# Mutating a nanobody against an Enterobacteriaceae prophage protein

The target, a prophage protein from Enterobacteriaceae: MHNKTTPDAAAKALTTLMHALIDIEYTAELARKEEREEYTLFALECIRYTATRSLNDAKNILIADCENGGGYA

The starting nanobody, numbered sequentially along its chain: QVQLVESGGGLVQAGDSLRVSCAGSGFDSSVVVVGWFRQAPGKEREFVASIVLDGTTNYADSVRGRFTISRDNAESMMYLQMNSLKPEDTAVYYCAAFEVTRDSSGRPNLYLYWGQGTQVTVSS

Computed backbone of the complex, before any changes:
Amino acid sequence: MHNKTTPDAAAKALTTLMHALIDIEYTAELARKEEREEYTLFALECIRYTATRSLNDAKNILIADCENGGGYA
Amino acid sequence: QVQLVESGGGLVQAGDSLRVSCAGSGFDSSVVVVGWFRQAPGKEREFVASIVLDGTTNYADSVRGRFTISRDNAESMMYLQMNSLKPEDTAVYYCAAFEVTRDSSGRPNLYLYWGQGTQVTVSS
């Protein structure tokens, strides 16, 4: 475990990314169905934000696990 | 549920500045994008400015360099500072908010809320 991502950290990172993809899919479908400029503009910003946040969150989970996983006292 | 109330509209002279505000009842992390649209008499509603939860801003070309949007999530406020106002800026300004929430099953719900509008009139 010390040299690689633990199963718990990997599961948490995967869950974070899966939730983001669900949000992105739903947001894109809403924008497609509404077909109005104001909805499309806000939906695209929301998609970009969700992707950026989720990638950063997943990365931080994995970095924190890597930094803490070598706890040799 | 997000409720939006605009304020700060009024009558000003060309070249003046004016600050409009939007008070929201729920500008927390679920409100991902907030912004301003405007509608002049006889015209379609048009985008003015937006600000995302991460601070990213966007502006319509017609206002870039003159208008500045900001948000204060702790106070549930959004502001539009309008400088160098022109008669062409005369419109009703609407606050809008895009909220993402989740139900108990984890399914996302997306809501777009609108304020009632505040009139900005720029005379020359």

All structures and binding effects described here were predicted by computation, not measured.

## The CDR1 and CDR2 side of the interface

Under V32P, in CDR1, the predicted interface became stronger. Proline lay against the target's C46 and Y49 just as valine had, so the contacts did not explain the gain, though its ring may have steadied the loop. V32P entered the baseline, the best design so far.

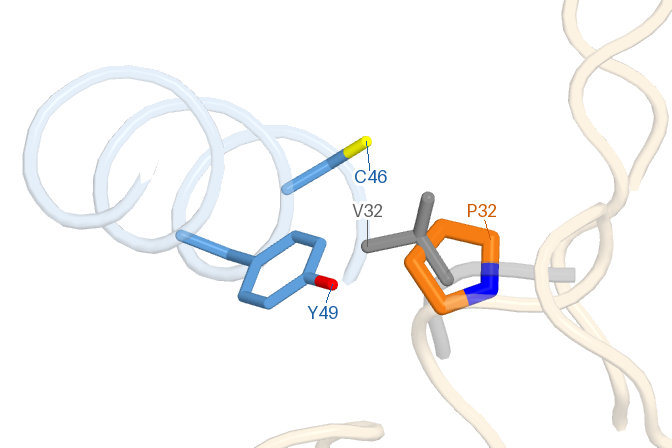
V32P beside target C46 and Y49, with the old side chain gray, the new one orange and target residues blue. These views use one predicted model apiece and draw its polar contacts as dashes; the description keeps to bonds found in a majority of the models.

Against that baseline, D54N/L112Y lost heavily on predicted affinity, and the complex could not be modelled reliably. In CDR2, D54 had formed a salt bridge with target R48, which neutral asparagine cannot do. In CDR3, L112 had rested against target E38, Y39 and F42, where tyrosine might be too bulky. Either mutation could have been responsible.

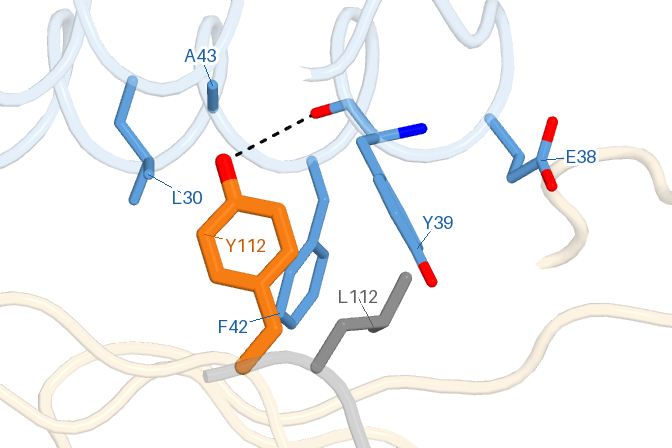
L112Y with target L30, E38, Y39, F42 and A43.

G35M, in CDR1, was expected to bind far worse than the baseline. Glycine had only grazed target F42, and methionine yielded no credible binding mode. The absence of a side chain may have been what left room for that ring.

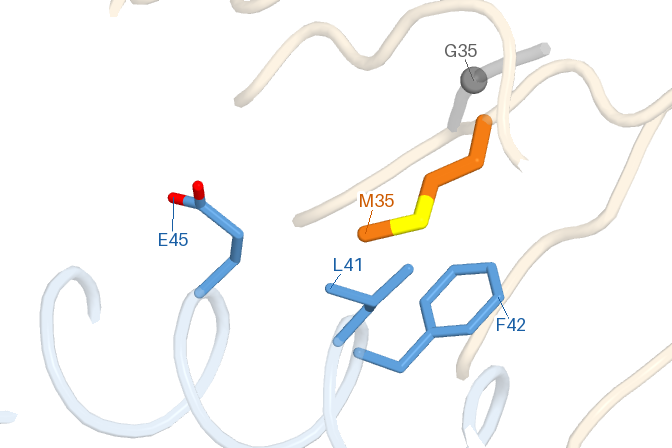
G35M with target L41, F42 and E45.

After S50T, in CDR2, the binder showed a loss in predicted affinity. Serine had lightly touched target F42 and E45, whereas threonine leaned on F42 alone. The added methyl may have turned the hydroxyl away from the glutamate.

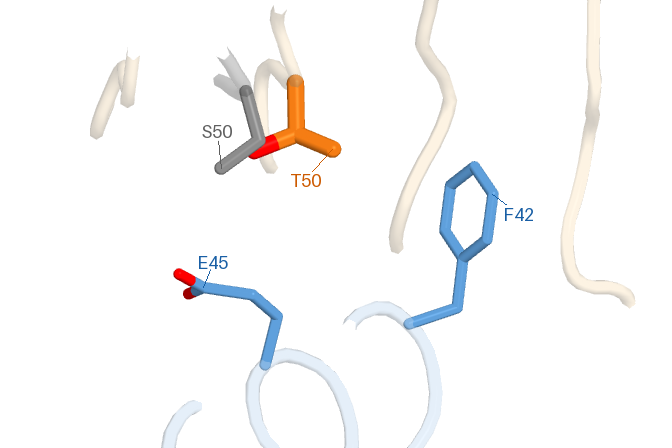
S50T with target F42 and E45.

The candidate bearing N58G/R107T underperformed the baseline in the predictions. CDR2 position 58 gave up its light contact with target E45, while T107 in CDR3 sat more firmly on target Y26 than arginine had. Binder L110 also lost its backbone hydrogen bond to target Y39, and L112 its contact with target E38. Neither mutation could be blamed individually.

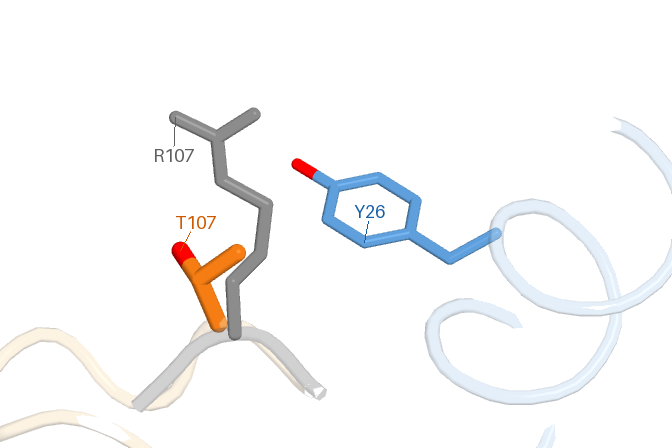
R107T beside target Y26.

## CDR3 and the neighboring loops

When L110P was introduced into CDR3, predicted binding improved. Proline kept leucine's contacts with target T27 and L30, along with the backbone hydrogen bond to Y39. Elsewhere, binder F47 and S50 settled against target F42 and binder F98 reached T27, although binder T56 lost its packing against R48. A stiffer loop may have seated the whole face better, and L110P joined V32P in the baseline.

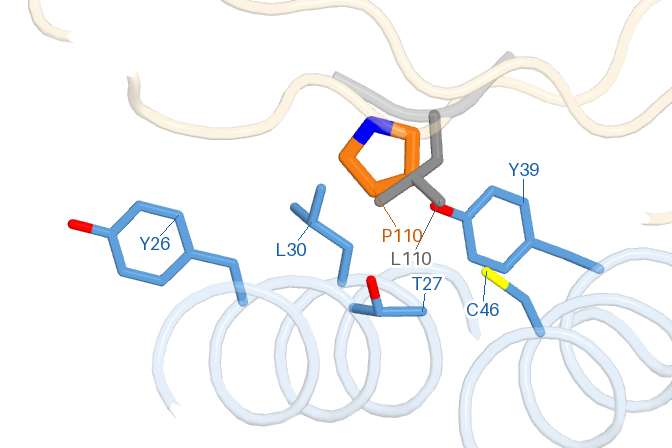
L110P with target Y26, T27, L30, Y39 and C46.

Under V34L/F98L, the modelled interface became weaker. CDR1 position 34 merely brushed target F42 with either residue. In CDR3, F98 had spanned target T27, Y39, F42, A43 and C46, but leucine reached only F42 and C46. That smaller footprint was a plausible cause, though the pair did not isolate it.

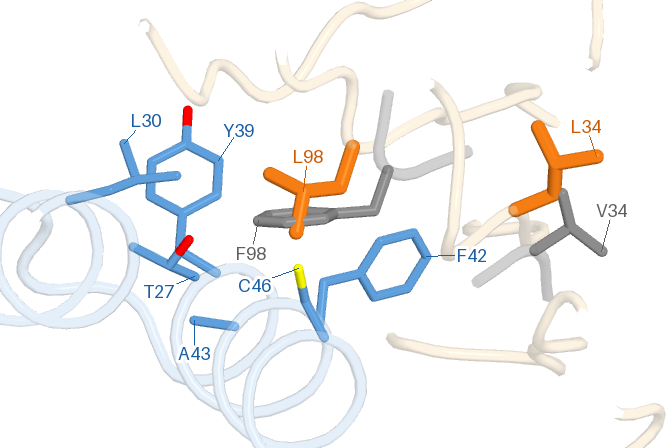
F98L and V34L with target T27, L30, Y39, F42, A43 and C46.

The CDR2 candidate L53D/D54S lost by a wide margin on predicted affinity, with no dependable model of the complex. Both original residues had lain against target Y49, and D54 had paired with R48. Moving the acid one position along evidently did not substitute for that arrangement, and it also removed a hydrophobic partner for the tyrosine.

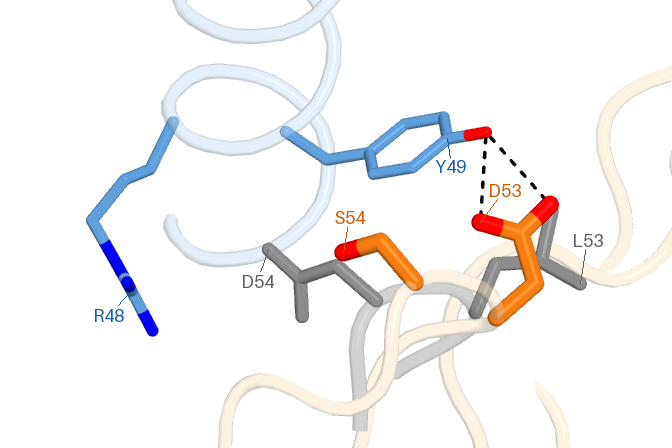
L53D and D54S with target R48 and Y49.

F98L/E99R, in CDR3, was predicted to bind about as well as the baseline. Leucine again reached only target F42 and C46, binder F47 slipped off F42, and position 99 made no lasting target contact with either charge. The contacts did not explain the tie, but the smaller footprint at 98 was evidently not always costly. The baseline stayed unchanged.

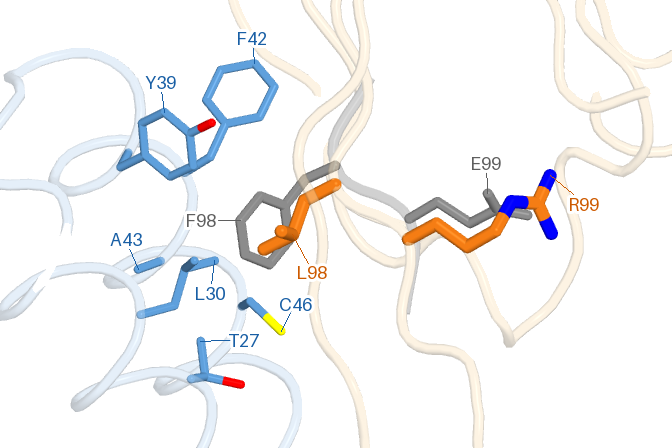
F98L and E99R with target T27, L30, Y39, F42, A43 and C46.

## CDR1 and the patch around target F42 and C46

After P32Y, predicted affinity fell below the baseline. Tyrosine still met target C46 and Y49, but the salt bridge from binder framework R45 to target E38 disappeared, as did a hydrogen bond from binder R107 to target Y26. The larger, less constrained residue may have shifted how the nanobody sat.

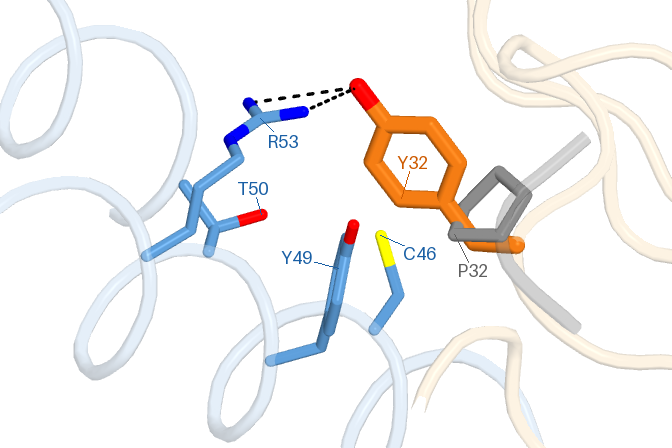
P32Y with target C46, Y49, T50 and R53.

The binder bearing V34L alone performed like the baseline in the predictions. Leucine, like valine, only skimmed target F42, and a new contact between binder V100 and target D23 brought no clear benefit. V34L was not kept. Its neutrality suggested that the earlier V34L/F98L loss came from F98L or from the combination.

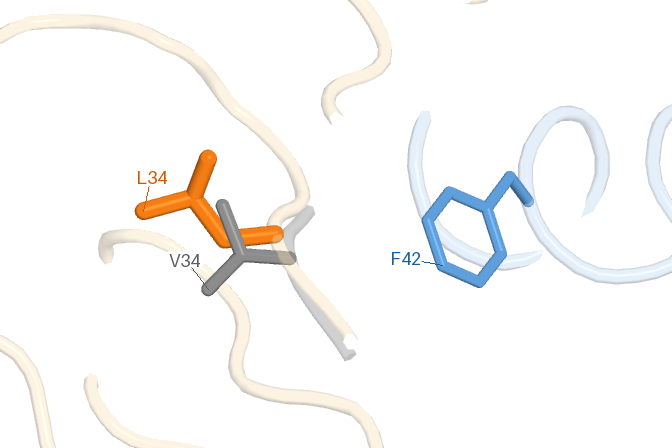
V34L beside target F42.

When V33I was introduced, predicted binding declined. Isoleucine retained valine's contacts with target F42, E45 and C46, but binder P32 lost C46, binder F98 lost T27, and the framework salt bridge to target E38 broke. One extra carbon in a snug site may have nudged the surfaces apart.

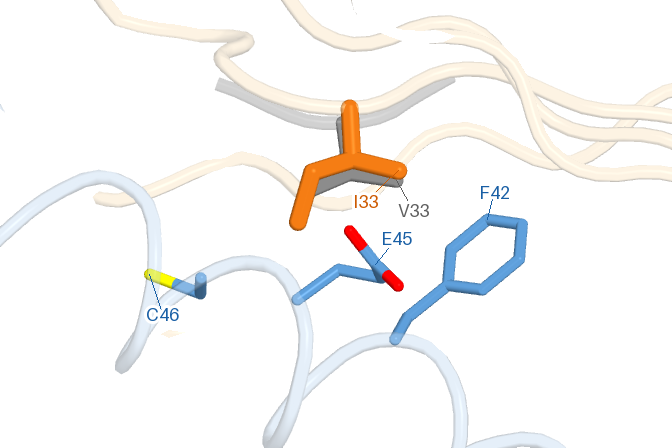
V33I with target F42, E45 and C46.

Under F98Y, the computed interface became weaker. The ring still covered target Y39, F42, A43 and C46, but both it and binder P110 lost target T27. The salt bridge to target E38 and the hydrogen bond to target Y26 went too. The added hydroxyl was perhaps hard to accommodate in this largely nonpolar patch.

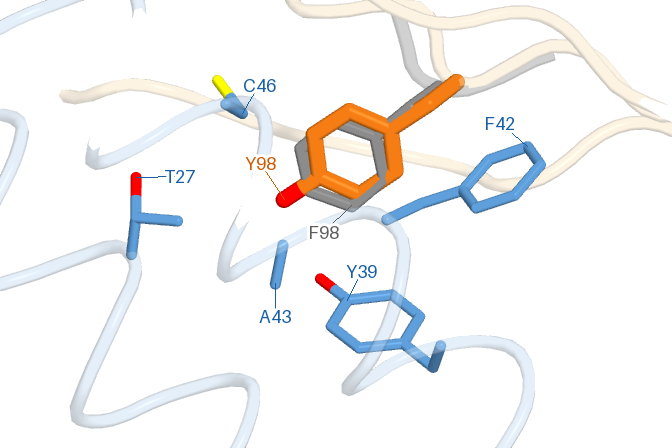
F98Y with target T27, Y39, F42, A43 and C46.

Against the baseline, F98I lost badly on predicted affinity. The broad contacts of phenylalanine gave way to a complex too uncertain to interpret. Since leucine, of the same size, had been tolerated alongside E99R, branching close to the backbone was a likelier culprit than lost volume alone.

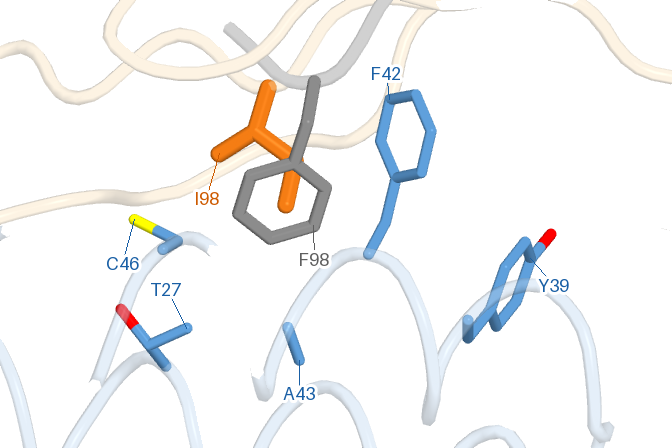
F98I with target T27, Y39, F42, A43 and C46.

G35L was expected to bind far worse than the baseline. Where glycine had just reached target F42, leucine gave no trustworthy model. As with methionine, a hydrophobic side chain apparently had no room beside the ring.

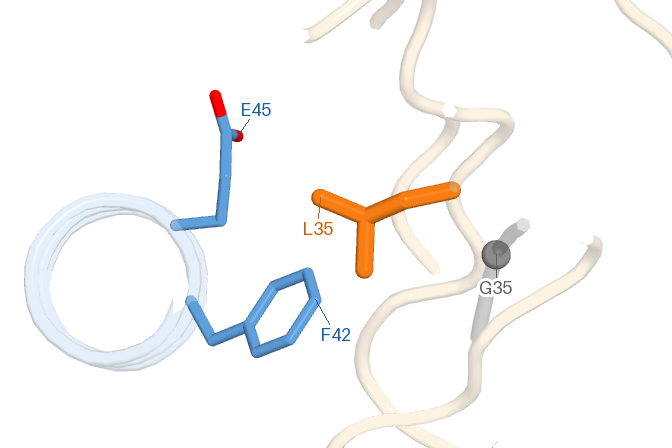
G35L with target F42 and E45.

After G35H, the binder showed a large loss in predicted affinity, again without a reliable placement on the target. Polar, aromatic histidine fared like the two nonpolar replacements, pointing to bulk near target F42, or a need for glycine's backbone freedom, rather than polarity.

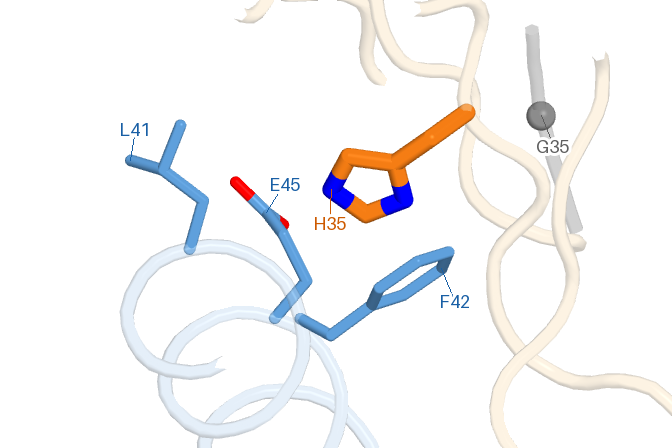
G35H with target L41, F42 and E45.

## The polar ends at target D23 and R48

The CDR3 candidate bearing P108S/L112M outperformed the baseline in the predictions. Proline 108 had rested on target D23 and Y26. Serine kept both, added I22, and hydrogen-bonded to the side chain and backbone of D23, which proline, lacking a donor, could not do. Methionine preserved leucine's contacts with target E38, Y39 and F42. Binder V100 gained target D23 and binder R102 gained H19, while R107 lost its hydrogen bond to Y26. The serine bonds offered an attractive explanation, but neither mutation was tested alone. Both were carried forward.

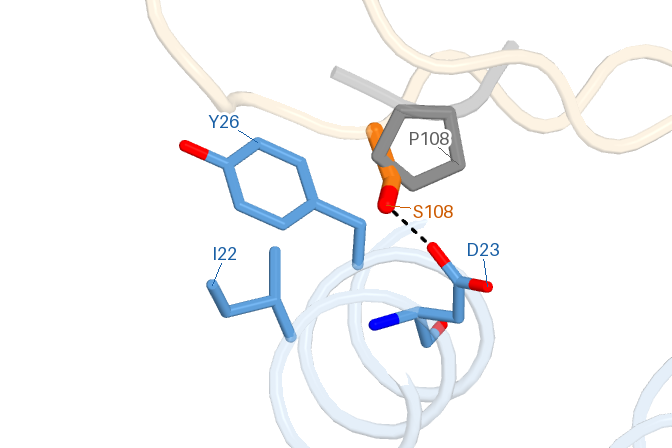
P108S with target I22, D23 and Y26.

When D54T was introduced into this baseline, predicted binding declined steeply and no convincing complex emerged. Aspartate had paired with target R48 and lain against Y49, and threonine offered the arginine no countercharge. This single mutation suggested that losing the acid could also account for the earlier losses involving D54N and D54S.

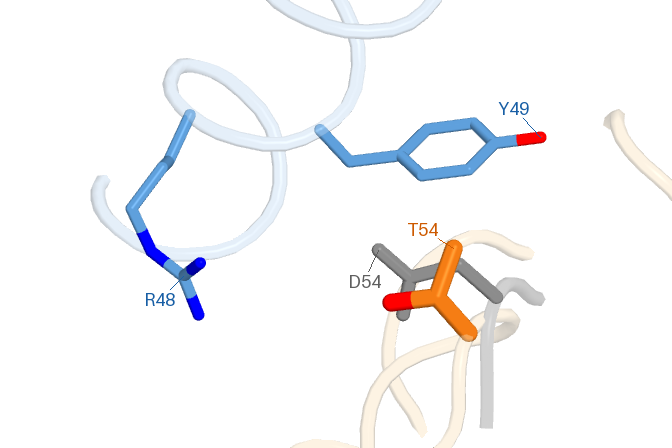
D54T with target R48 and Y49.

## The assembled interface

The best design carried V32P/P108S/L110P/L112M. It was predicted to bind far better than the starting nanobody, with a confidently modelled interface.

Its sequence: QVQLVESGGGLVQAGDSLRVSCAGSGFDSSVPVVGWFRQAPGKEREFVASIVLDGTTNYADSVRGRFTISRDNAESMMYLQMNSLKPEDTAVYYCAAFEVTRDSSGRSNPYMYWGQGTQVTVSS

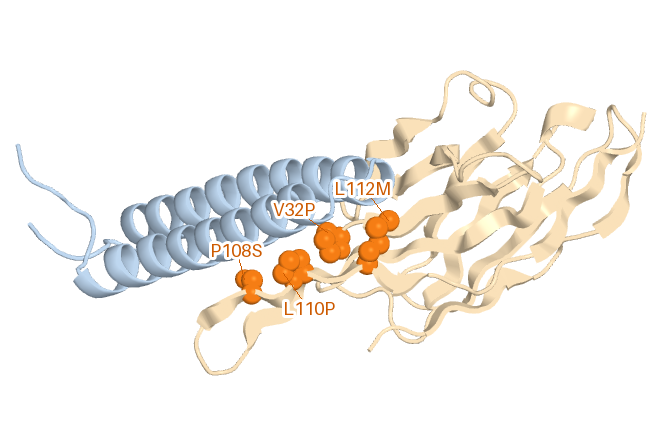
The whole final complex, with the target pale blue, the binder pale orange and side chains that differ from the start as orange spheres.

The predictions favored a close, mostly nonpolar fit around target F42 and C46, supplied by binder V33, F37, F47, A96 and F98. Phenylalanine suited position 98, while tyrosine and especially isoleucine did not, and leucine gave mixed results. Proline was favored at binder 32, against target C46 and Y49, and at 110, against Y26, T27 and L30. Leucine or methionine at binder 112 covered target E38, Y39 and F42.

Around that core, the models favored polar partners, most clearly aspartate at binder 54 for target R48. Binder S50 and N58 hydrogen-bonded to target E45, and binder R45 paired with target E38. Target D23 took a salt bridge from binder R102 and hydrogen bonds from a small donor, S108.

Above all, the predictions argued against removing the charge at binder 54 or replacing G35 with anything bulky. Even one added carbon at binder 33 or 50 was unfavorable, so this target appeared to reward precise fit more than larger side chains.